# Fitting a nanobody to a nucleoside diphosphate kinase regulator

How does a binder cover oily side chains when charged and polar groups sit right beside them? Burying a hydrophobic patch is usually favorable, but a polar group stripped of water needs a new partner. This site on a nucleoside diphosphate kinase regulator from Eubacteriales poses both problems, with aromatic rings, isoleucines and prolines lying among acidic residues and small hydrogen bonders.

The target sequence: MSRKIYITETDKHKLLKIIDKTKYDQPKNKEILNELEKEINRAVVIAPDQLPGDVISMNSKVLLAFGDEEEEYTLVYPEDADISQNRISVLSPIGTAILGYSEGSVIEWKVPDGIVKITVKKILFQPEASGRYDL

The starting binder, a 116-residue nanobody: QVQLQESGGGLVQAGGSLRLSCVASGRTSSDYINVWFRQAPGKERKFVAAIEGWYTEYAESVKGRFTISRDNAKNTVHLQMNSLKPEDTAVYYCHSRRLGRRNQYWGKGTQVTVSS

The two are predicted to dock like this:
Amino acid sequence: MSRKIYITETDKHKLLKIIDKTKYDQPKNKEILNELEKEINRAVVIAPDQLPGDVISMNSKVLLAFGDEEEEYTLVYPEDADISQNRISVLSPIGTAILGYSEGSVIEWKVPDGIVKITVKKILFQPEASGRYDL
Amino acid sequence: QVQLQESGGGLVQAGGSLRLSCVASGRTSSDYINVWFRQAPGKERKFVAAIEGWYTEYAESVKGRFTISRDNAKNTVHLQMNSLKPEDTAVYYCHSRRLGRRNQYWGKGTQVTVSS
């Protein structure tokens, strides 16, 4: 819970709006969404050109390992989500779990059946590191 | 290995409802993502809805009309389809995957036909 999230002002604003709308649309999930909102509110707001290039940010493309399997994913806003193309929503359990982790991290993701270890093998594309601030 | 079996398709008049079920057998776990896709004749298979734990995701065309849910005790995923329209006519496929490529499974599909 004390992980540091770096975020641009635009992304913070967008995420907070989306979280608010989702709480309205899905009141049963308000507690889970309140926790995400707290994480976003305490994020370090940073200029896009100063965002660390080794941290998973919005619209980052990453290679994740799950045991002996690896797969590429793109972390996106819900409006761009498409699990069939591995475009995972930041609001999904896995999206929430990986936001803000750096390349090389091992994440222990708690699931009802135990713990799944996820390795952030490589950040293949981070918009801010590539000069793409309009994503 | 996981095997998926859809049921609940059929013919229904516009404005009606159907409830699709997808029963999984074999090795399953709670970290599987369950997805419904549909394919109309001559068209590409398209995303309809997904469920990952508490989180649900819907195609824009079905929001407010369709609801995906999961009964973990019975290893069953449901798609409640309300206010059906002729454009919802398609073969509906159940899909189950873990994150990672190896464990992805498809059902054989169930036909839904909505008449005007």

Numbering is sequential along each chain and follows no antibody scheme. Every structure and binding effect described here is computed, not measured.

At the start, the nanobody's CDR2 loop lies against the target's Pro93 and Ile94, CDR3 meets Phe66, Tyr73 and nearby acids, and CDR1 reaches Pro112 and Asp113. Every swap is in the binder, and each trial is made on, and compared with, the best design so far.

## R97K

Can lysine stand in for arginine in CDR3?

Result: The swap is expected to make little difference. Arg97 forms a salt bridge with the target's Glu71 and hydrogen bonds to Asn86 and the Ile83 backbone. Lysine keeps the bridge and rests against Ile83 without those bonds, suggesting that they are dispensable here. The starting design stays.

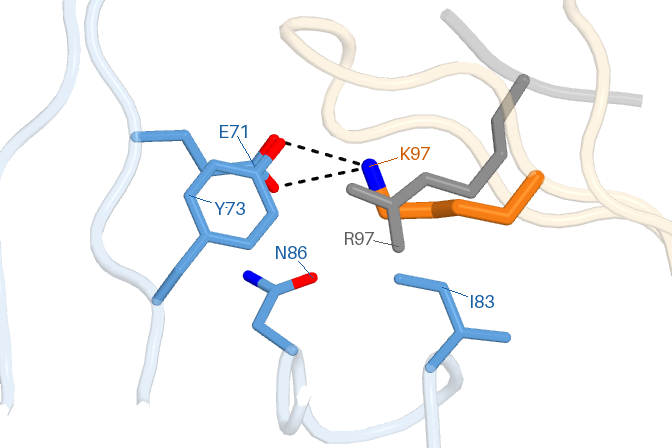
R97K near Glu71, Ile83 and Asn86, with the old side chain gray, the new one orange and target residues blue. Here and below, any dashes link polar atoms that lie close in one sampled model; the text counts only contacts that most of the models share.

## S29I/Y55R

What about isoleucine in CDR1 with arginine in CDR2?

Result: The pair is far inferior by the score. Ser29 only grazes the target's Asp113, whereas Tyr55 lies along Leu91, Ser92 and Pro93 and hydrogen bonds to Ser89. The variant has no reliable modelled placement. Replacing a well-seated ring with a flexible charge is the likelier cause, but neither swap is tested alone.

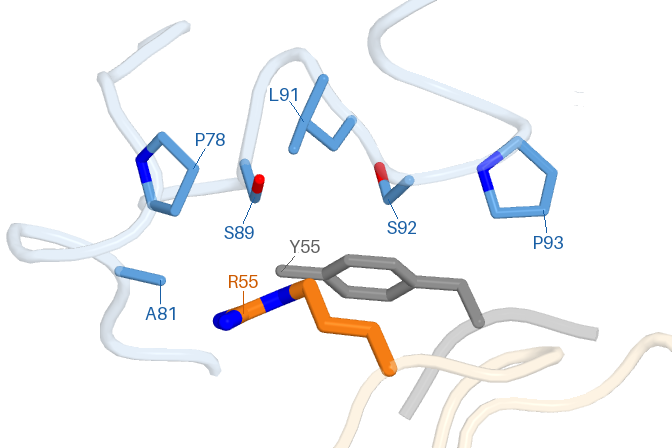
Y55R beside the target's Ser89, Leu91, Ser92 and Pro93.

## E52L/W54G

How does CDR2 respond to leucine and glycine?

Result: Together they are expected to hurt badly. Glu52 touches the target's Pro93 and Ile94 and bonds to the Ile94 backbone, while Trp54 covers Asn29, Ile32 and Leu33. Leucine cannot make that side-chain bond, and glycine removes a ring while adding flexibility. With no dependable pose to inspect, the blame cannot be divided.

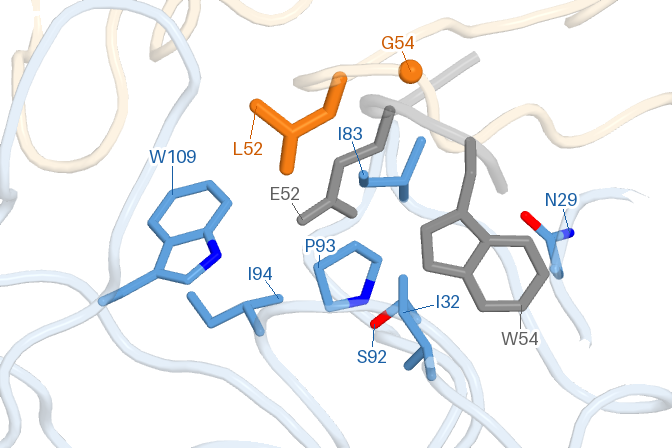
E52L/W54G with the target's Asn29, Ile32, Pro93 and Ile94.

## E52M

Does methionine suit position 52?

Result: The score is essentially unchanged. Methionine gives up glutamate's bond to the target's Ile94 backbone, keeps contact with Pro93 and Ile94, and reaches Trp109. Extra nonpolar contact may offset the missing bond. The binder keeps Glu52.

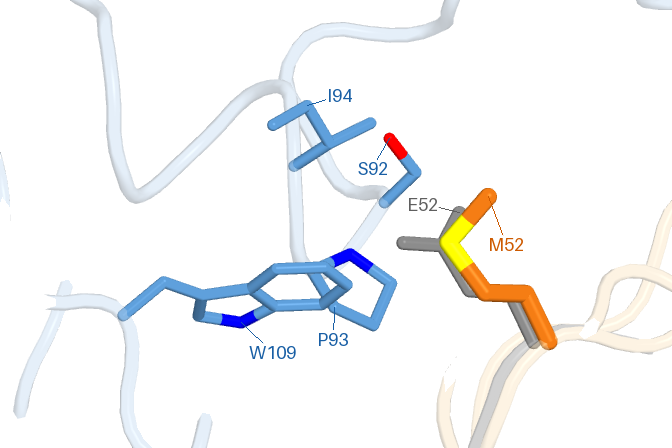
E52M among the target's Pro93, Ile94 and Trp109.

## G53Q/W54D

What happens with glutamine and aspartate side by side in CDR2?

Result: This design is superior by the score and becomes the best design so far. Gly53 has no steady contact, but Gln53 reaches the target's Pro93 and Pro112. Asp54 merely brushes Asn29, giving up tryptophan's broader coverage.

The pose shifts, bringing the binder's Phe37 to the target's Asp82 and its Tyr55 to Asn29, though binder Asp31 now sits near the like charge of Asp113. Filling the space by the prolines may be the benefit, but credit belongs to the pair. Both swaps are carried forward.

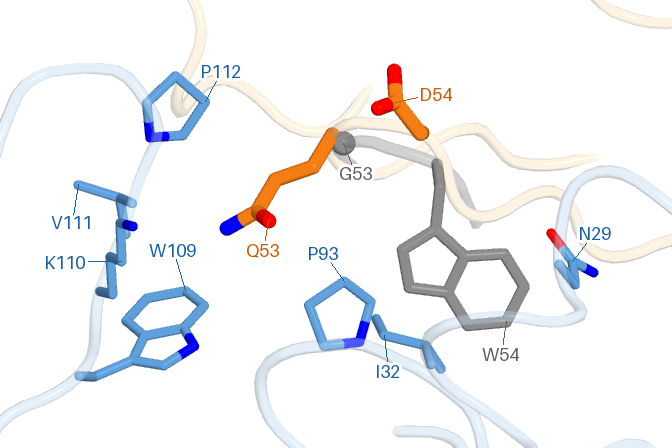
G53Q/W54D near the target's Asn29, Ile32, Pro93 and Pro112.

## S29N/S30N

Do asparagines in CDR1 change anything?

Result: The predicted effect is neutral. Asn29 loses serine's faint touch on the target's Asp113, while Asn30 keeps the hydrogen bond to Asp113 but leaves Pro112. The binder's Asp31 gains contacts as its Arg97 loses the Glu71 salt bridge, so gains and losses may cancel. Both serines stay.

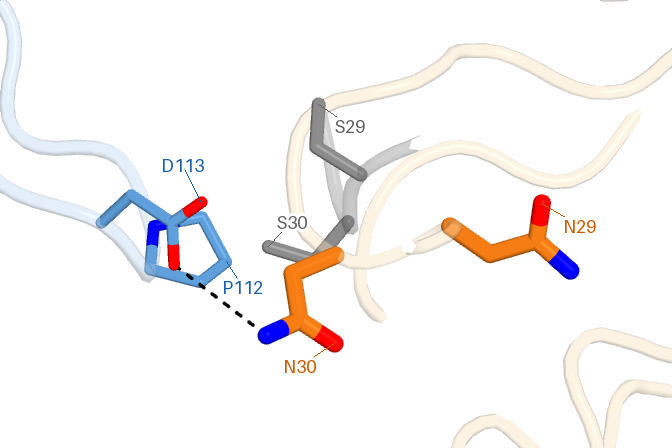
S29N/S30N beside the target's Pro112 and Asp113.

## E57F

How does an aromatic ring fare at position 57 of CDR2?

Result: By the score, it is a tie. Glu57 touches the target's Pro78 and bonds to Ser89. Phenylalanine instead lies on Leu91, Ser92 and Pro93, while the binder's Tyr55 loses Leu91 and Ser92. The new ring seems to take over surface already covered, and it is not kept.

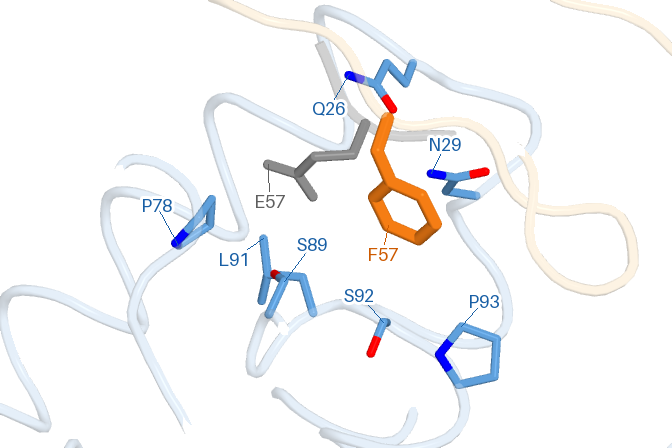
E57F with the target's Pro78, Ser89, Leu91, Ser92 and Pro93.

## V35W

What does tryptophan do at the base of CDR1?

Result: It is expected to hurt a great deal. Val35 only skims the target's Ile83, and tryptophan makes fuller contact. However, the binder's framework residue Phe37 loses both Asp82 and Ser84. Crowding is a plausible explanation, although hydrogen bonds appear elsewhere and the contacts alone do not account for so large a drop.

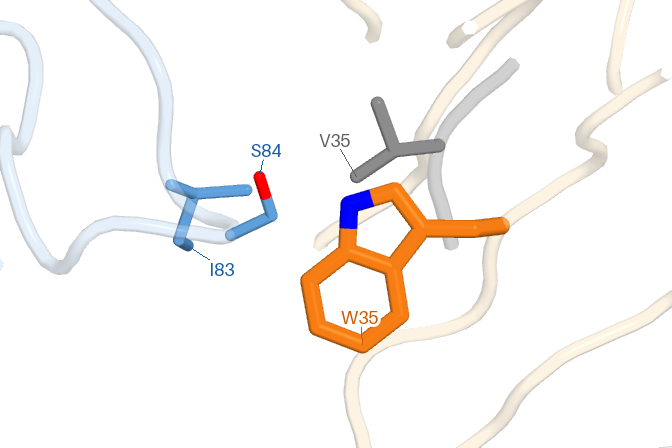
V35W next to the target's Ile83 and Ser84.

## Y55F/L99K

What comes of removing a hydroxyl in CDR2 and adding a charge in CDR3?

Result: The combination scores as far inferior. Phe55 retains tyrosine's contacts and adds the target's Gln26 and Ser89. Leu99 sits among the target's Phe66, Tyr73, Ile83, Ile94 and Trp109, and lysine loses Ile83 and Trp109. The cost of putting a charge in this oily cluster is the likelier culprit, though the trial cannot separate the swaps.

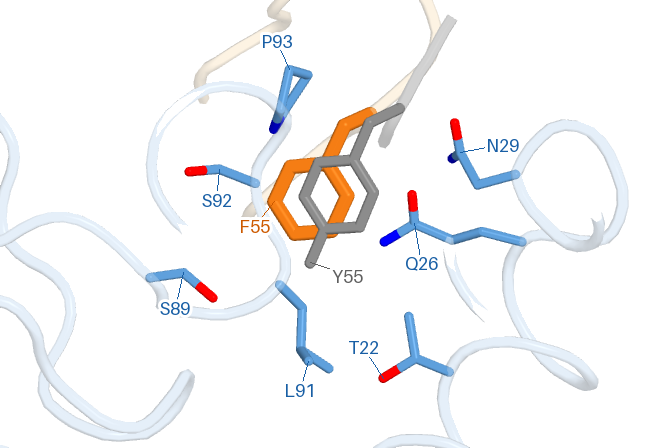
Y55F beside the target's Gln26, Asn29, Ser89, Leu91 and Pro93.

## R101H

Can histidine replace Arg101 in CDR3?

Result: No real change is expected. Arginine makes only glancing contact with the target's Glu69 and Glu71, and histidine just reaches Glu71. Without a salt bridge, the charge apparently contributes little. Arg101 stays.

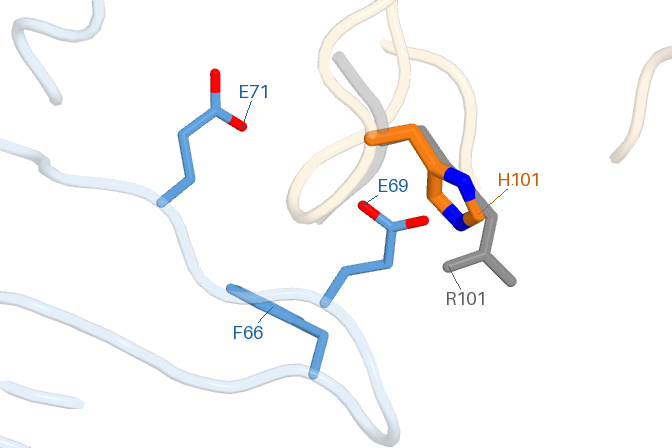
R101H near the target's Glu69 and Glu71.

## R97K/L99V

How do two conservative CDR3 swaps combine?

Result: They come out level by the score. Lys97 again keeps the salt bridge to the target's Glu71 without arginine's hydrogen bonds. The shorter Val99 holds Phe66, Ile94 and Trp109 but lets go of Tyr73 and Ile83. Keeping the charge at one position and the oiliness at the other seems enough to break even. The pair is not adopted.

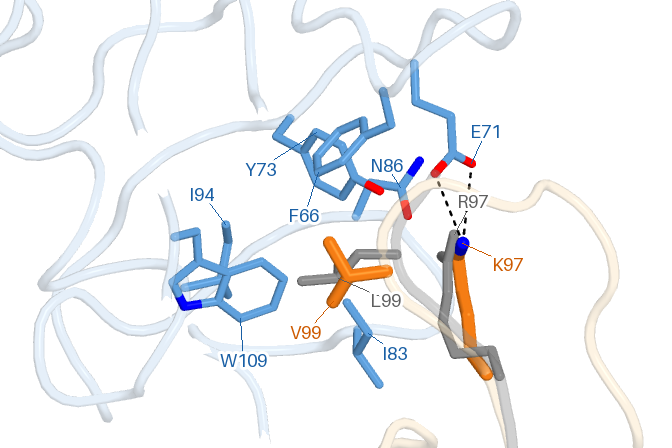
R97K/L99V with the target's Phe66, Glu71, Tyr73, Ile83 and Ile94.

## R101Q

What about a neutral amide at position 101?

Result: Glutamine is expected neither to help nor to hurt. Like histidine, it drops arginine's light contact with the target's Glu69 and stays on the fringe of Glu71. This again suggests a side chain with little to do, and the best design so far stands.

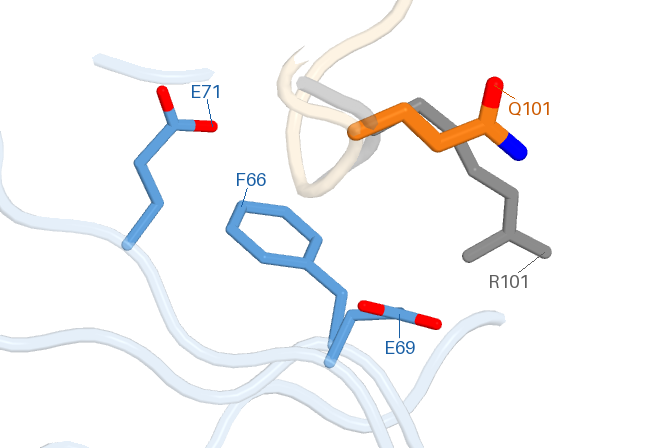
R101Q beside the target's Glu69 and Glu71.

## S30D/G100D

How do aspartates fare in CDR1 and CDR3?

Result: The pair is inferior by the score. Asp30 still touches the target's Pro112 but loses serine's bond to Asp113. Asp100 meets Phe66 but lacks glycine's backbone bond to Tyr73, which the binder's Leu99 picks up. The salt bridge from binder Arg97 to Glu71 also disappears. Both new charges sit near target acids, so repulsion is a reasonable inference, with each swap's share unknown.

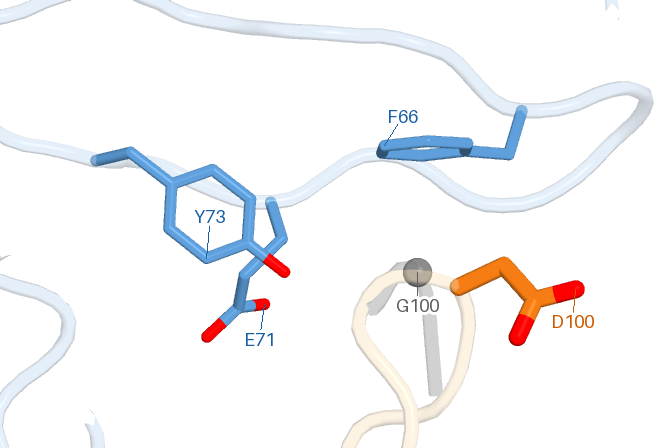
G100D near the target's Phe66, Glu71 and Tyr73.

## L99V/R101F

What if valine at 99 comes with phenylalanine at 101?

Result: The score hardly moves. Val99 keeps the target's Phe66, Tyr73 and Ile94 while losing leucine's reach to Ile83 and Trp109. Phe101, much like arginine, stays peripheral, grazing Glu71 and Tyr73. The ring apparently finds little to cover, and the pair is set aside.

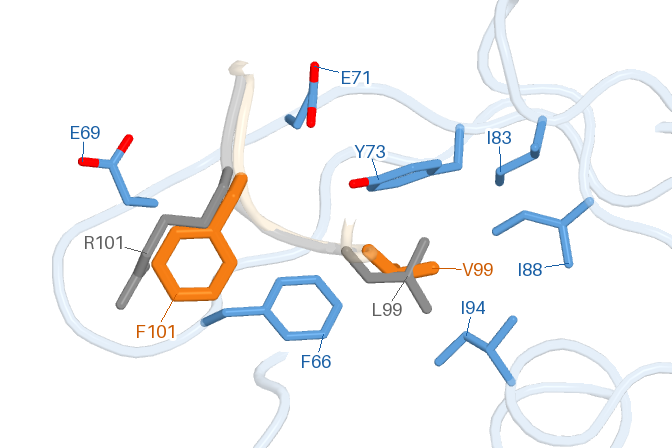
L99V/R101F with the target's Phe66, Glu71, Tyr73 and Ile94.

## D31S/Y55Q

What do serine in CDR1 and glutamine in CDR2 bring?

Result: A large loss is expected, and the complex has no trustworthy pose. Serine removes the binder charge near the target's Asp113, which should ease repulsion. Glutamine removes the ring lying across Asn29, Leu91, Ser92 and Pro93. Both variants without an aromatic residue at 55 lose their pose, which points to the ring, though each carries a second swap.

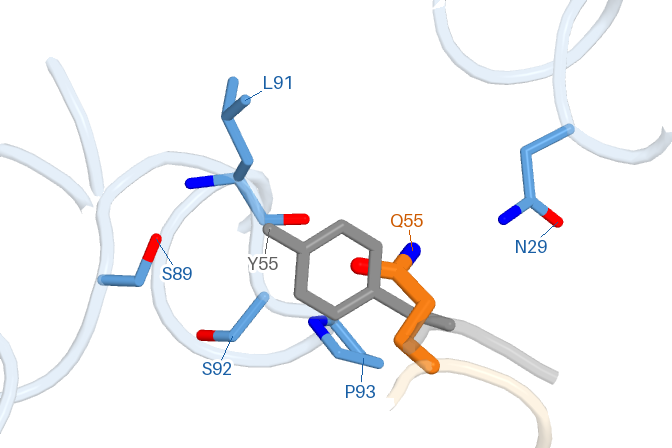
Y55Q beside the target's Asn29, Leu91, Ser92 and Pro93.

## L99V

What does valine at 99 do on its own?

Result: It is expected to help, and it is carried forward. The pose shifts. Valine keeps the target's Phe66 and Tyr73 but trades leucine's Ile83, Ile94 and Trp109 for Leu64, Ala65 and Ile118. The binder's Asp31 leaves the like charge of Asp113 and settles against Trp109 and Val116, while its Ser30 gains a backbone bond to Asp113.

The smaller side chain may let the nanobody reseat against the target's strands. Valine gives no gain or comparable contacts alongside R97K or R101F, so the benefit appears to depend on its neighbors.

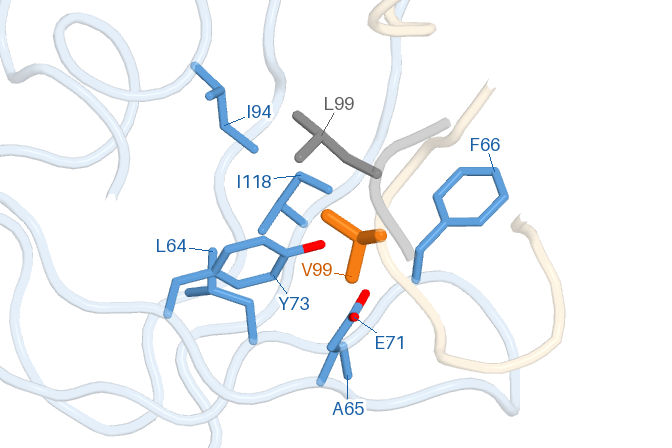
L99V among the target's Leu64, Ala65, Phe66, Tyr73 and Ile118.

## The resulting design

The overall best carries G53Q/W54D/L99V. It is far superior to the start by the score, and its interface is predicted with confidence.

Its sequence: QVQLQESGGGLVQAGGSLRLSCVASGRTSSDYINVWFRQAPGKERKFVAAIEQDYTEYAESVKGRFTISRDNAKNTVHLQMNSLKPEDTAVYYCHSRRVGRRNQYWGKGTQVTVSS

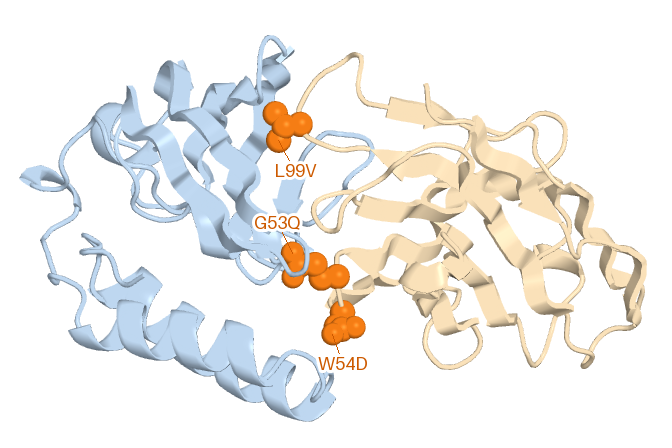
The whole complex, with the target pale blue, the binder pale orange and side chains that differ from the start as orange spheres.

## What this target wants

The predictions favor a compact hydrophobic residue at binder position 99, against the target's Phe66 and Tyr73, with valine best when Arg97 and Arg101 remain. Position 97 supplies a positive charge for the target's Glu71, and lysine can also provide it. Position 101 is tolerant, with no replacement showing a gain.

In CDR2, the models favor keeping an aromatic ring at 55 along the target's Leu91, Ser92 and Pro93. They also favor Gln53, reaching both target prolines, together with Asp54. Position 52 accepts glutamate or methionine against the target's Ile94, and position 30 in CDR1 accepts a neutral hydrogen bonder for its Asp113.

The clearest thing to avoid is tryptophan's bulk at binder position 35, beside the target's Ile83. Paired swaps also warn, less directly, against losing the ring at 55, combining leucine at 52 with glycine at 54, putting a charge at 99, and adding acids at 30 and 100.